Mutating a minibinder against a CBS domain-containing protein

The starting design is a helical minibinder of 89 residues that lays its first two helices against a CBS domain-containing protein from Terriglobus albidus.

Target sequence: MREGLTDMNITVKDAMSKSVVACVSTESCQRAAELMRRHHVGAIPVVSDKNSRHLIGIVTDRDLAMKLVAMGRNAAVPVFNVMTMNPITCRANDPLDVCEEKMRLHRVRRVPVVDELGSCIGIVSQADVALHDDAQHLQSTVSTISRPDPLLAA

Starting design: SDNLSPEQKREVAEDNIEQLAEYLKNSKKDIKKIRKSGKYSKKEIKNLVKIDMRVLALYKENVDELPDDKELQKKYKDLKKDLEKQEKE

A model of the two together, with the target as the first chain:
């Protein structure tokens, strides 16, 4: 059982998606919902502007349901009016398991990755974490191929 | 353009004020660390302060929905003074 030692070296950078789908804070809730639908995600990072991409919040499908739809608000209102500010974040060089722990503790499925200036440079999902766990399990299984591996049979 | 009732406006304003105040507090702390690092230009730091000034404008809009809360007006005034100071470096 040596997979744990290998896992300690995996960073957020290794697992994160660098092609971040984000909204600018002045864009509409309709736009955020369209991005959620198109990309099959429940949360979109909200940035201050296109150039800096400074993270200021996150808008979730729950935010839209509770703060827009439930209140009868127009979908044209800016996401800034409904978003969750002060989202949980990670840094690119953080160990991946630290980011996974944040997901569990704060009950979030997606965590934005920021640089030192607070610019959004990536995002990590529970799916990204699971994919790296699966790759590590497969990699470890291949390295012990000299004996039958019943874990791949399950 | 927003369809909120007066009661809903107050509820939204109170929640927004709490989150906006926390954001400005965290941002001030981060900008202080960024300045101390010496790694970034005055323009880069000024851009961060400009973002906080826009956030403060939203804070003011929400405080104005609660006009009978004198402590919020005082807090806004203190935050504004602090950000204007940061803008001067």
């Amino acid at each position: 059982m040596r997979e744990g030692l290998t896992d300690m070296n995996i960073t957020v950078k290794d697992a994160m998606s660098k092609s971040v789908v984000a909204c600018v804070s002045t864009e509409s809730c309709q736009r955020a919902a369209e991005l959620m639908r198109r990309h099959h995600v429940g949360a979109i990072p909200v940035v201050s502007d296109k150039n800096s991409r400074h993270l200021i919040g996150i808008v979730t499908d729950r935010d839209l349901a509770m703060k827009l739809v439930a209140m009868g608000r127009n979908a044209a209102v800016p996401v800034f009016n409904v978003m969750t500010m002060n989202p949980i974040t990670c840094r690119a060089n953080d160990p991946l398991d630290v980011c996974e722990e944040k997901m569990r503790l704060h009950r979030v499925r997606r965590v934005p990755v920021v640089d030192e200036l607070g610019s959004c440079i990536g995002i990590v999902s529970q799916a990204d974490v699971a994919l790296h766990d699966d790759a590590q399990h497969l990699q470890s299984t291949v390295s012990t191929i000299s004996r039958p591996d019943p874990l791949l049979a399950a | 353009s927003d369809n909120l009732s007066p009661e809903q406006k107050r509820e939204v304003a109170e929640d927004n004020i709490e989150q906006l105040a926390e954001y400005l507090k965290n941002s001030k702390k981060d900008i202080k660390k960024i300045r101390k690092s010496g790694k970034y230009s005055k323009k880069e730091i000024k851009n961060l302060v400009k973002i906080d000034m826009r956030v403060l404008a939203l804070y003011k809009e929400n405080v104005d929905e609660l006009p009978d809360d004198k402590e919020l007006q005082k807090k806004y005034k203190d935050l504004k003074k602090d950000l204007e100071k940061q803008e001067k470096e």

The site consists mostly of loops. At its centre, binder Q19 and Y23 meet target M85 and N86, while binder L20 and L58 rest against target F80. On one flank, the binder's N-terminus reaches target M71 and R73. On the other, binder I34, Y40 and L48 gather around target L117.

All structures and outcomes here come from computational predictions of the interface, not from measurements. Each step mutates the template, meaning the best design so far, and every mutation is in the binder.

Q: Do E11Q, V12I and L58V together weaken binding?

A: No, predicted binding looks unaffected. In helix 1, position 11 has no stable target contact either way, while the larger I12 turns a glancing touch on target M71 into packing. In helix 2, the shorter V58 still reaches target F80. The starting design remains the template.

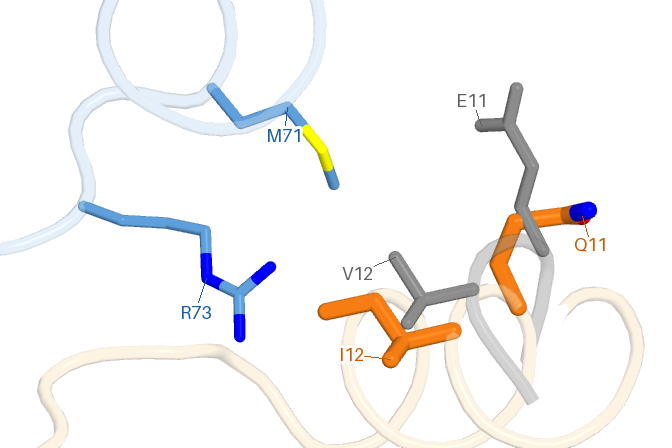
V12I and E11Q with target M71 and R73, showing old side chains in gray, new ones in orange and target residues in blue. Dashes in these pictures mark polar contacts in a single prediction; the description keeps to bonds found in a majority of the models.

Q: How do Y40F, L58M and K85E affect the thermodynamic favourability of binding?

A: It is predicted to go up. Binder loop residue 40 loses its hydroxyl and its hydrogen bond to target E116, but the ring stays against E116 and L117. The flexible M58 keeps the contact with target F80, and binder position 85, in helix 3, makes no lasting contact. These contacts do not reveal the source of the gain. All three mutations enter the template.

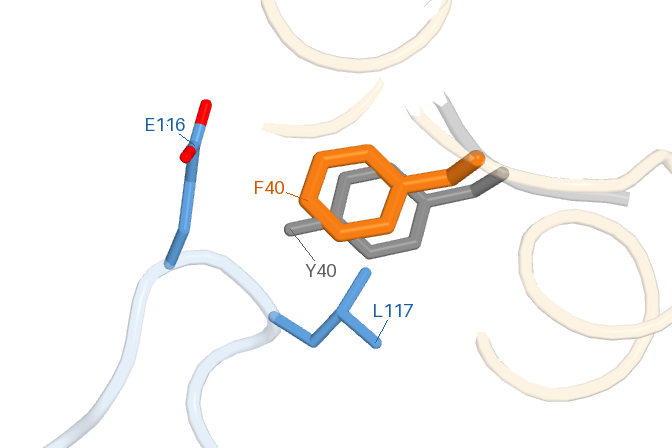
Y40F beside target E116 and L117.

Q: Is the combination of E44L, I51L and R54L favourable or unfavourable for binding?

A: Strongly unfavourable, by prediction. In the template's helix 2, E44 touches target L117, I51 lies against target S48 and H54, and R54 forms a salt bridge with target D49. Leucine cannot replace that charge pairing, which may matter, but the mutant cannot be placed reliably on the target, so its contacts are unknown. The template is kept.

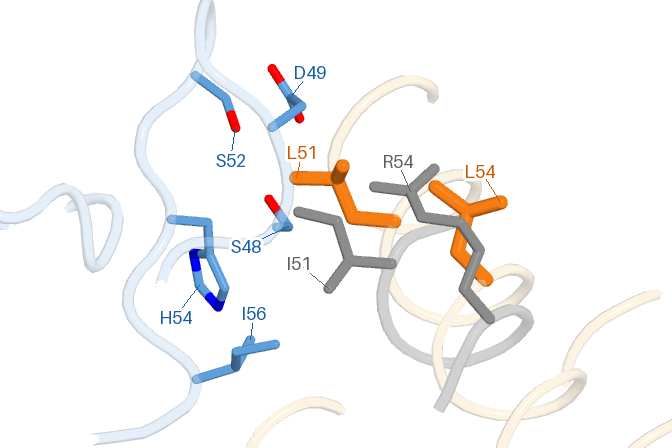
I51L and R54L with target S48, D49 and H54.

Q: If Y59F were the only difference from the template, would binding remain the same?

A: No, it is predicted to increase. The tyrosine in helix 2 has no stable partner on the target, whereas phenylalanine settles against target F80 and M85. Removing the hydroxyl probably lets the ring enter this nonpolar patch without burying a polar group.

Elsewhere, binder D15 gains a salt bridge to target K67, binder N16 a hydrogen bond to target N81, and binder V12 contact with target M71. Binder Q8, L20 and E44 lose contact with target M71, F80 and L117, respectively. Y59F joins the template.

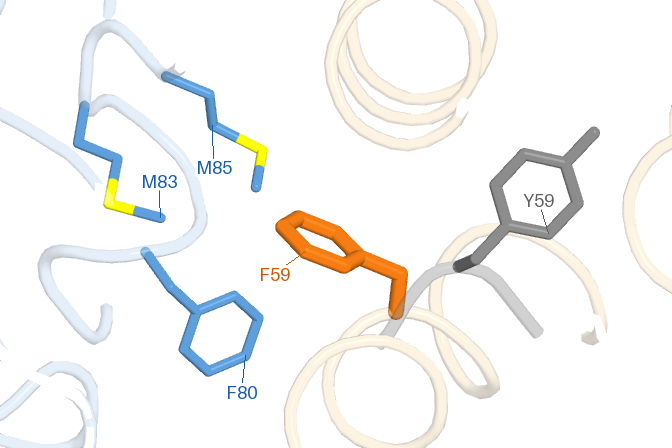
Y59F with target F80, M83 and M85, the old binder overlaid on the new pose.

Q: Do N3S, L20M and E22A weaken binding?

A: No, modelled binding is about the same. Binder loop position 3 only grazes the target before and after. In helix 1, M20 and A22 retain just faint contact with target M85 and N86, respectively, suggesting that close packing from these two positions is dispensable. The mutations are not kept.

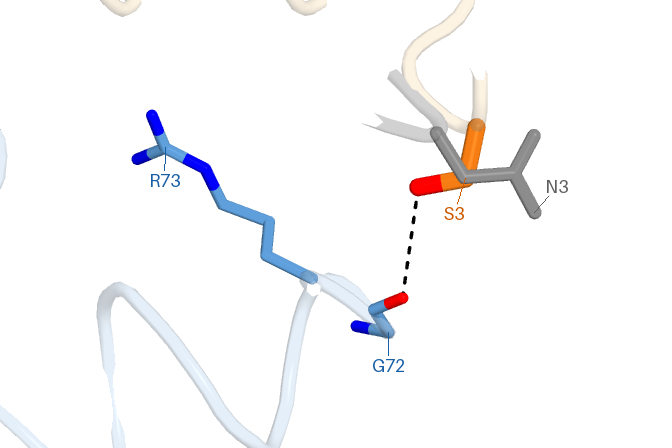
N3S near target G72 and R73.

Q: What happens to the favourability of binding with L4I, Y23L and F59Y?

A: It falls sharply in the prediction. I4 preserves the loop's contacts with target M71 and R73. L23 still touches target I56 but gives up tyrosine's links to target H54, M85 and N86. Y59 leaves the nonpolar patch, and the bonds from binder D15 and N16 to target K67 and N81 disappear. Both aromatic positions plausibly contribute, and the template stands.

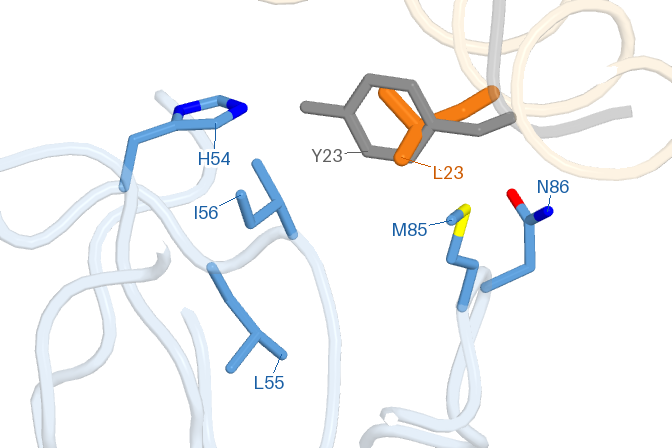
Y23L among target H54, I56, M85 and N86.

Q: Are V12R, Y23W and I51V, taken together, favourable or unfavourable?

A: Unfavourable, as computed. R12 replaces a small nonpolar contact with a positive charge near target R73, where repulsion is likely. W23 covers target H54, I56 and M85 but lacks the hydrogen bonds that tyrosine makes. V51 still meets target H54. The binder's D15 and N16 links are also lost, and the template is unchanged.

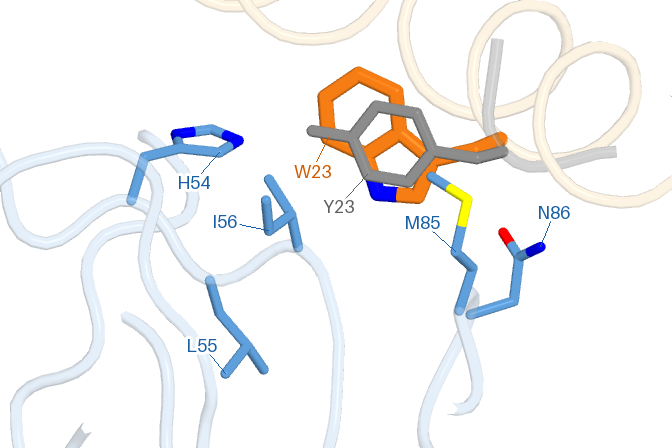
Y23W among target H54, I56, M85 and N86.

Q: With L48I as the only change, would binding stay the same?

A: No, it is expected to decrease. This helix 2 residue keeps its contact with target L117 and adds target H54. However, the binder loses the D15 and N16 links and the salt bridge from R54 to target D49. Isoleucine branches closer to the backbone and may shift how the helix sits, trading polar bonds for packing. L48 stays.

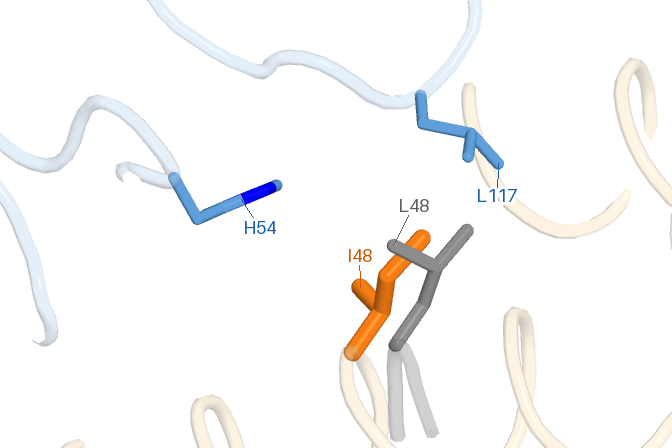
L48I with target H54 and L117.

Q: Does S37N weaken binding?

A: Yes, it is predicted to. Either side chain at this helix 1 position only brushes target E116, so local contacts do not explain the result. Farther away, binder E44 and I51 gain packing, while the D15 and N16 links vanish and binder V55 leaves target I56. The template keeps S37.

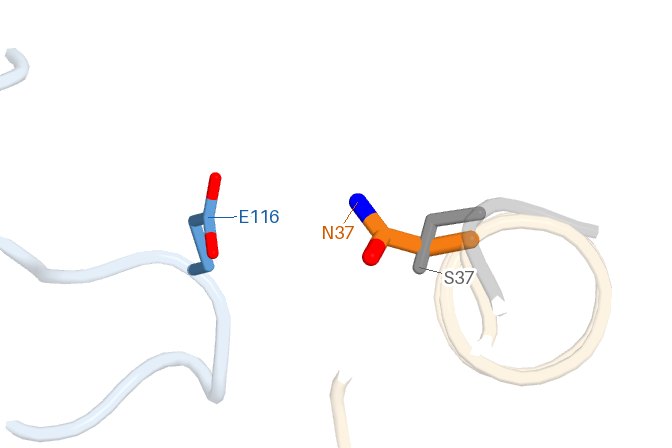
S37N near target E116.

Q: How does S1Y affect the thermodynamic favourability of binding?

A: It looks unaffected in the model. The binder's terminal serine has no stable contact, and tyrosine only skims target N74, probably too loosely to bury its ring. Binder L20 loses contact with target M85 at no evident cost. S1Y is not carried forward.

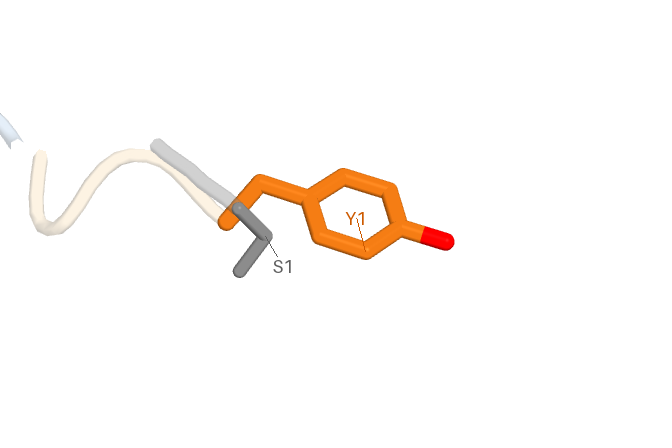
S1Y, with no target residue near enough to be drawn.

Q: Is the set D2Y, L48Q and M58L favourable or unfavourable for binding?

A: Neither; the prediction is about neutral. Y2 gives up the salt bridge to target R73, the polar Q48 still lies against target L117, and L58 keeps target F80 while losing target S25. Binder V55 also leaves target I56. The terminal salt bridge may be worth little, although offsetting effects cannot be excluded. The template stays as it is.

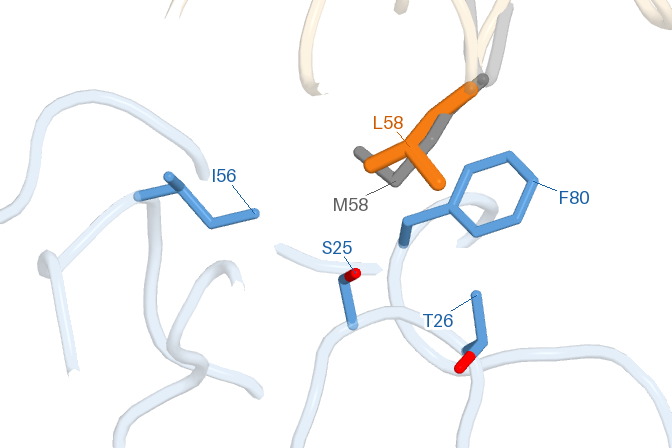
M58L with target S25, T26, I56 and F80.

Q: If S1Q, Q19L and L20F were the only differences from the template, would binding hold steady?

A: No, predicted binding would drop greatly. Q1 hardly reaches target N74. L19 and F20 both touch target M85, but position 19 loses its hydrogen bonds to the M85 backbone and to target N86. Binder Y23 also loses its backbone bond to that asparagine, and binder D15 its salt bridge. Nonpolar contact seems a poor substitute for this polar network. The mutations are dropped.

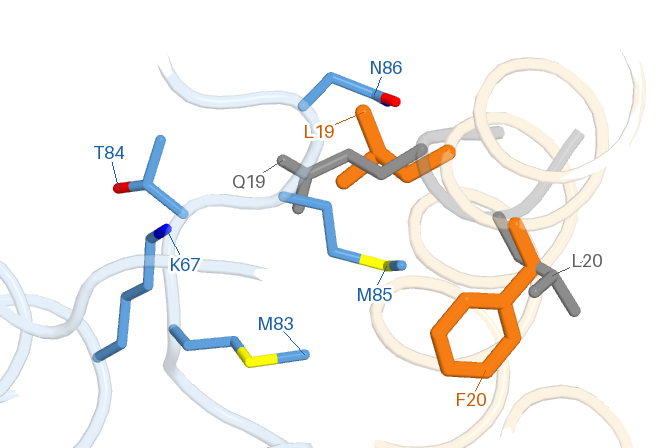
Q19L and L20F with target K67, M85 and N86.

Q: Does E22Q weaken binding?

A: No, computed binding is essentially unchanged. Glutamate and glutamine have similar shapes, and either rests against target N86 from helix 1, so the negative charge appears unnecessary. The template retains E22.

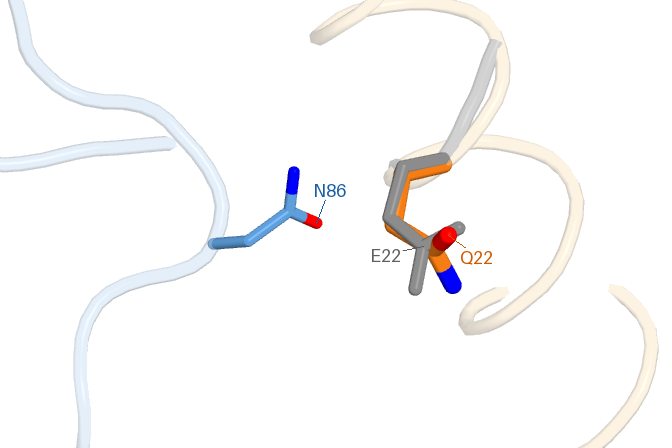
E22Q beside target N86.

Q: How does the favourability of binding respond to D2Q, Q19H and E22K?

A: It is predicted to go down. Q2 exchanges the salt bridge with target R73 for a hydrogen bond and packing with target N74, and K22 still touches target N86. H19 keeps the backbone bond to that residue but loses the hydrogen bond to target M85, perhaps because a rigid ring cannot match glutamine's reach. Binder D15, N16 and N62 lose polar links too. None of the mutations is kept.

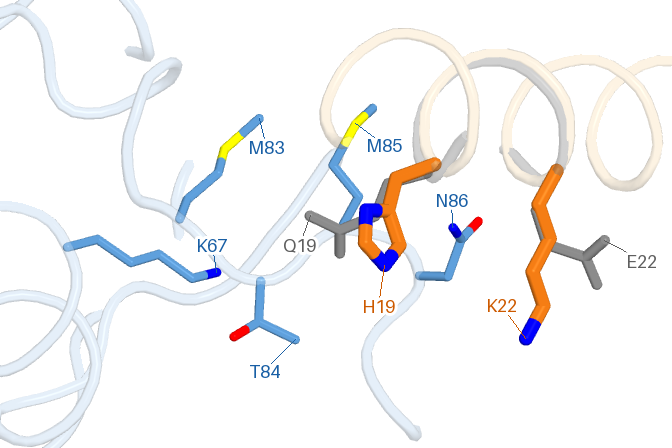
Q19H and E22K with target K67, M85 and N86.

Q: Are S1A, E22A and F40W favourable or unfavourable as a group?

A: Very unfavourable in the prediction. A1 stays clear of the target, and A22 loosens contact with target N86, as in an earlier neutral step. W40 meets target S52 and H54 instead of E116 and L117, and the binder adopts a different pose. The larger ring may not fit where phenylalanine sits. The template is retained.

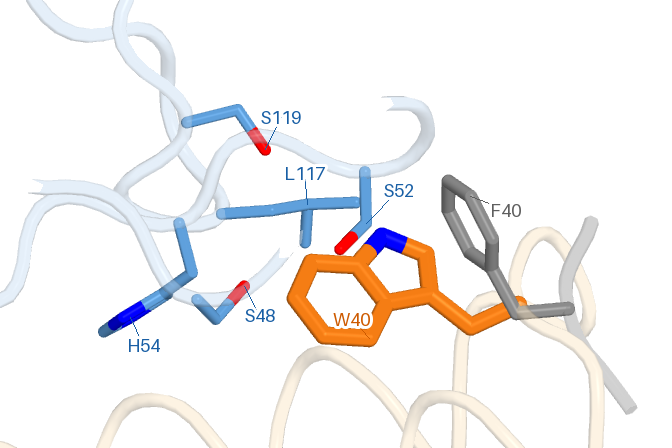
F40W with target S52, H54 and L117, the old binder overlaid on the new pose.

Q: Would binding remain the same with only Y23F, S37E and F40I changed?

A: No, a large decrease is predicted. F23 stays against target I56 and M85 but lacks the hydroxyl for bonding to target H54, and the backbone bond to target N86 goes too. E37 makes no stable contact. I40 still meets target E116 and L117, though binder I34 leaves the latter and the D15 and N16 links break. No single cause is isolated, and the template stands.

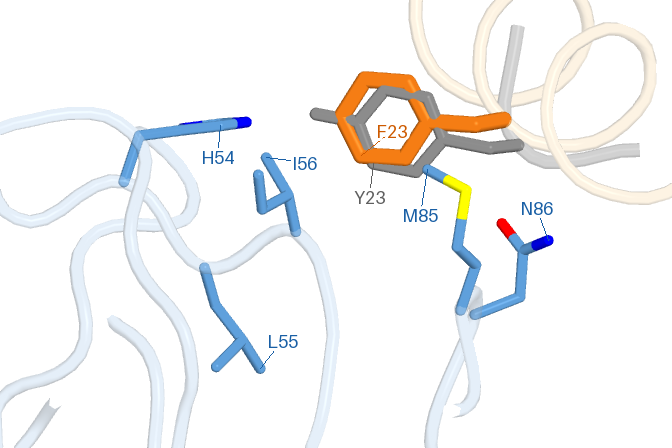
Y23F among target H54, I56, M85 and N86.

Q: Do F40Y, M58L and F59Y weaken binding?

A: Yes, by a large predicted margin. These reversions restore the starting sequence except for K85E. Y40 regains its hydrogen bond to target E116, and L58 loses target S25. Y59 withdraws from target F80 and M85, and the binder's D15 and N16 links disappear, mirroring the step that tests Y59F alone. The reversions are not adopted.

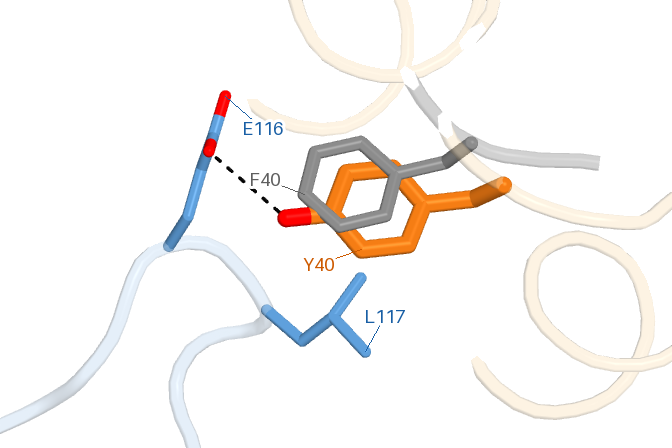
F40Y beside target E116 and L117.

The best design overall carries Y40F, L58M, Y59F and K85E. It is predicted to bind far better than the start, with a confidently modelled interface.

Final design: SDNLSPEQKREVAEDNIEQLAEYLKNSKKDIKKIRKSGKFSKKEIKNLVKIDMRVLAMFKENVDELPDDKELQKKYKDLKKDLEEQEKE

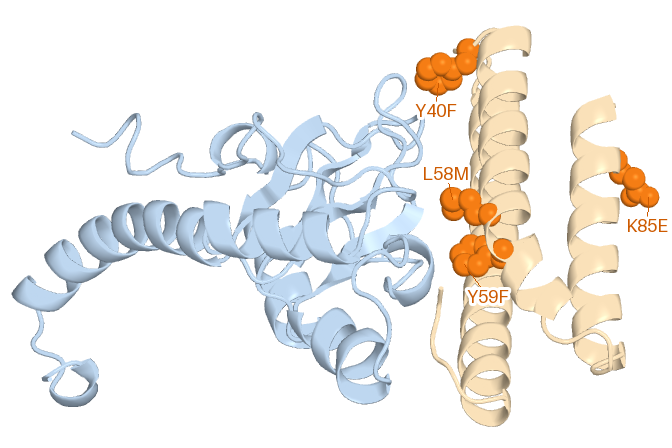
The final complex, with the target in pale blue, the binder in pale orange and side chains that differ from the start as orange spheres.

The predictions favour a nonpolar centre bordered by well-placed polar groups. The clearest preference is phenylalanine over tyrosine at binder position 59, against target F80 and M85. Nearby, they favour glutamine at 19 and tyrosine at 23, which combine packing with hydrogen bonds, although replacements there are only tested alongside other mutations. The links from binder D15 to target K67 and binder N16 to target N81 often vanish in poorer designs and appear worth preserving, as does the salt bridge from binder R54 to target D49.

Around target L117, the best design places phenylalanine at binder position 40 and leucine at 48, while methionine or leucine at 58 serves against target F80. Binder positions 1 to 3 and 22 look comparatively tolerant. The predictions argue against isoleucine at 48 and asparagine at 37, each tested alone, and less directly against tryptophan at 40, a positive charge near target R73, and giving up the central hydrogen bonds for nonpolar contact.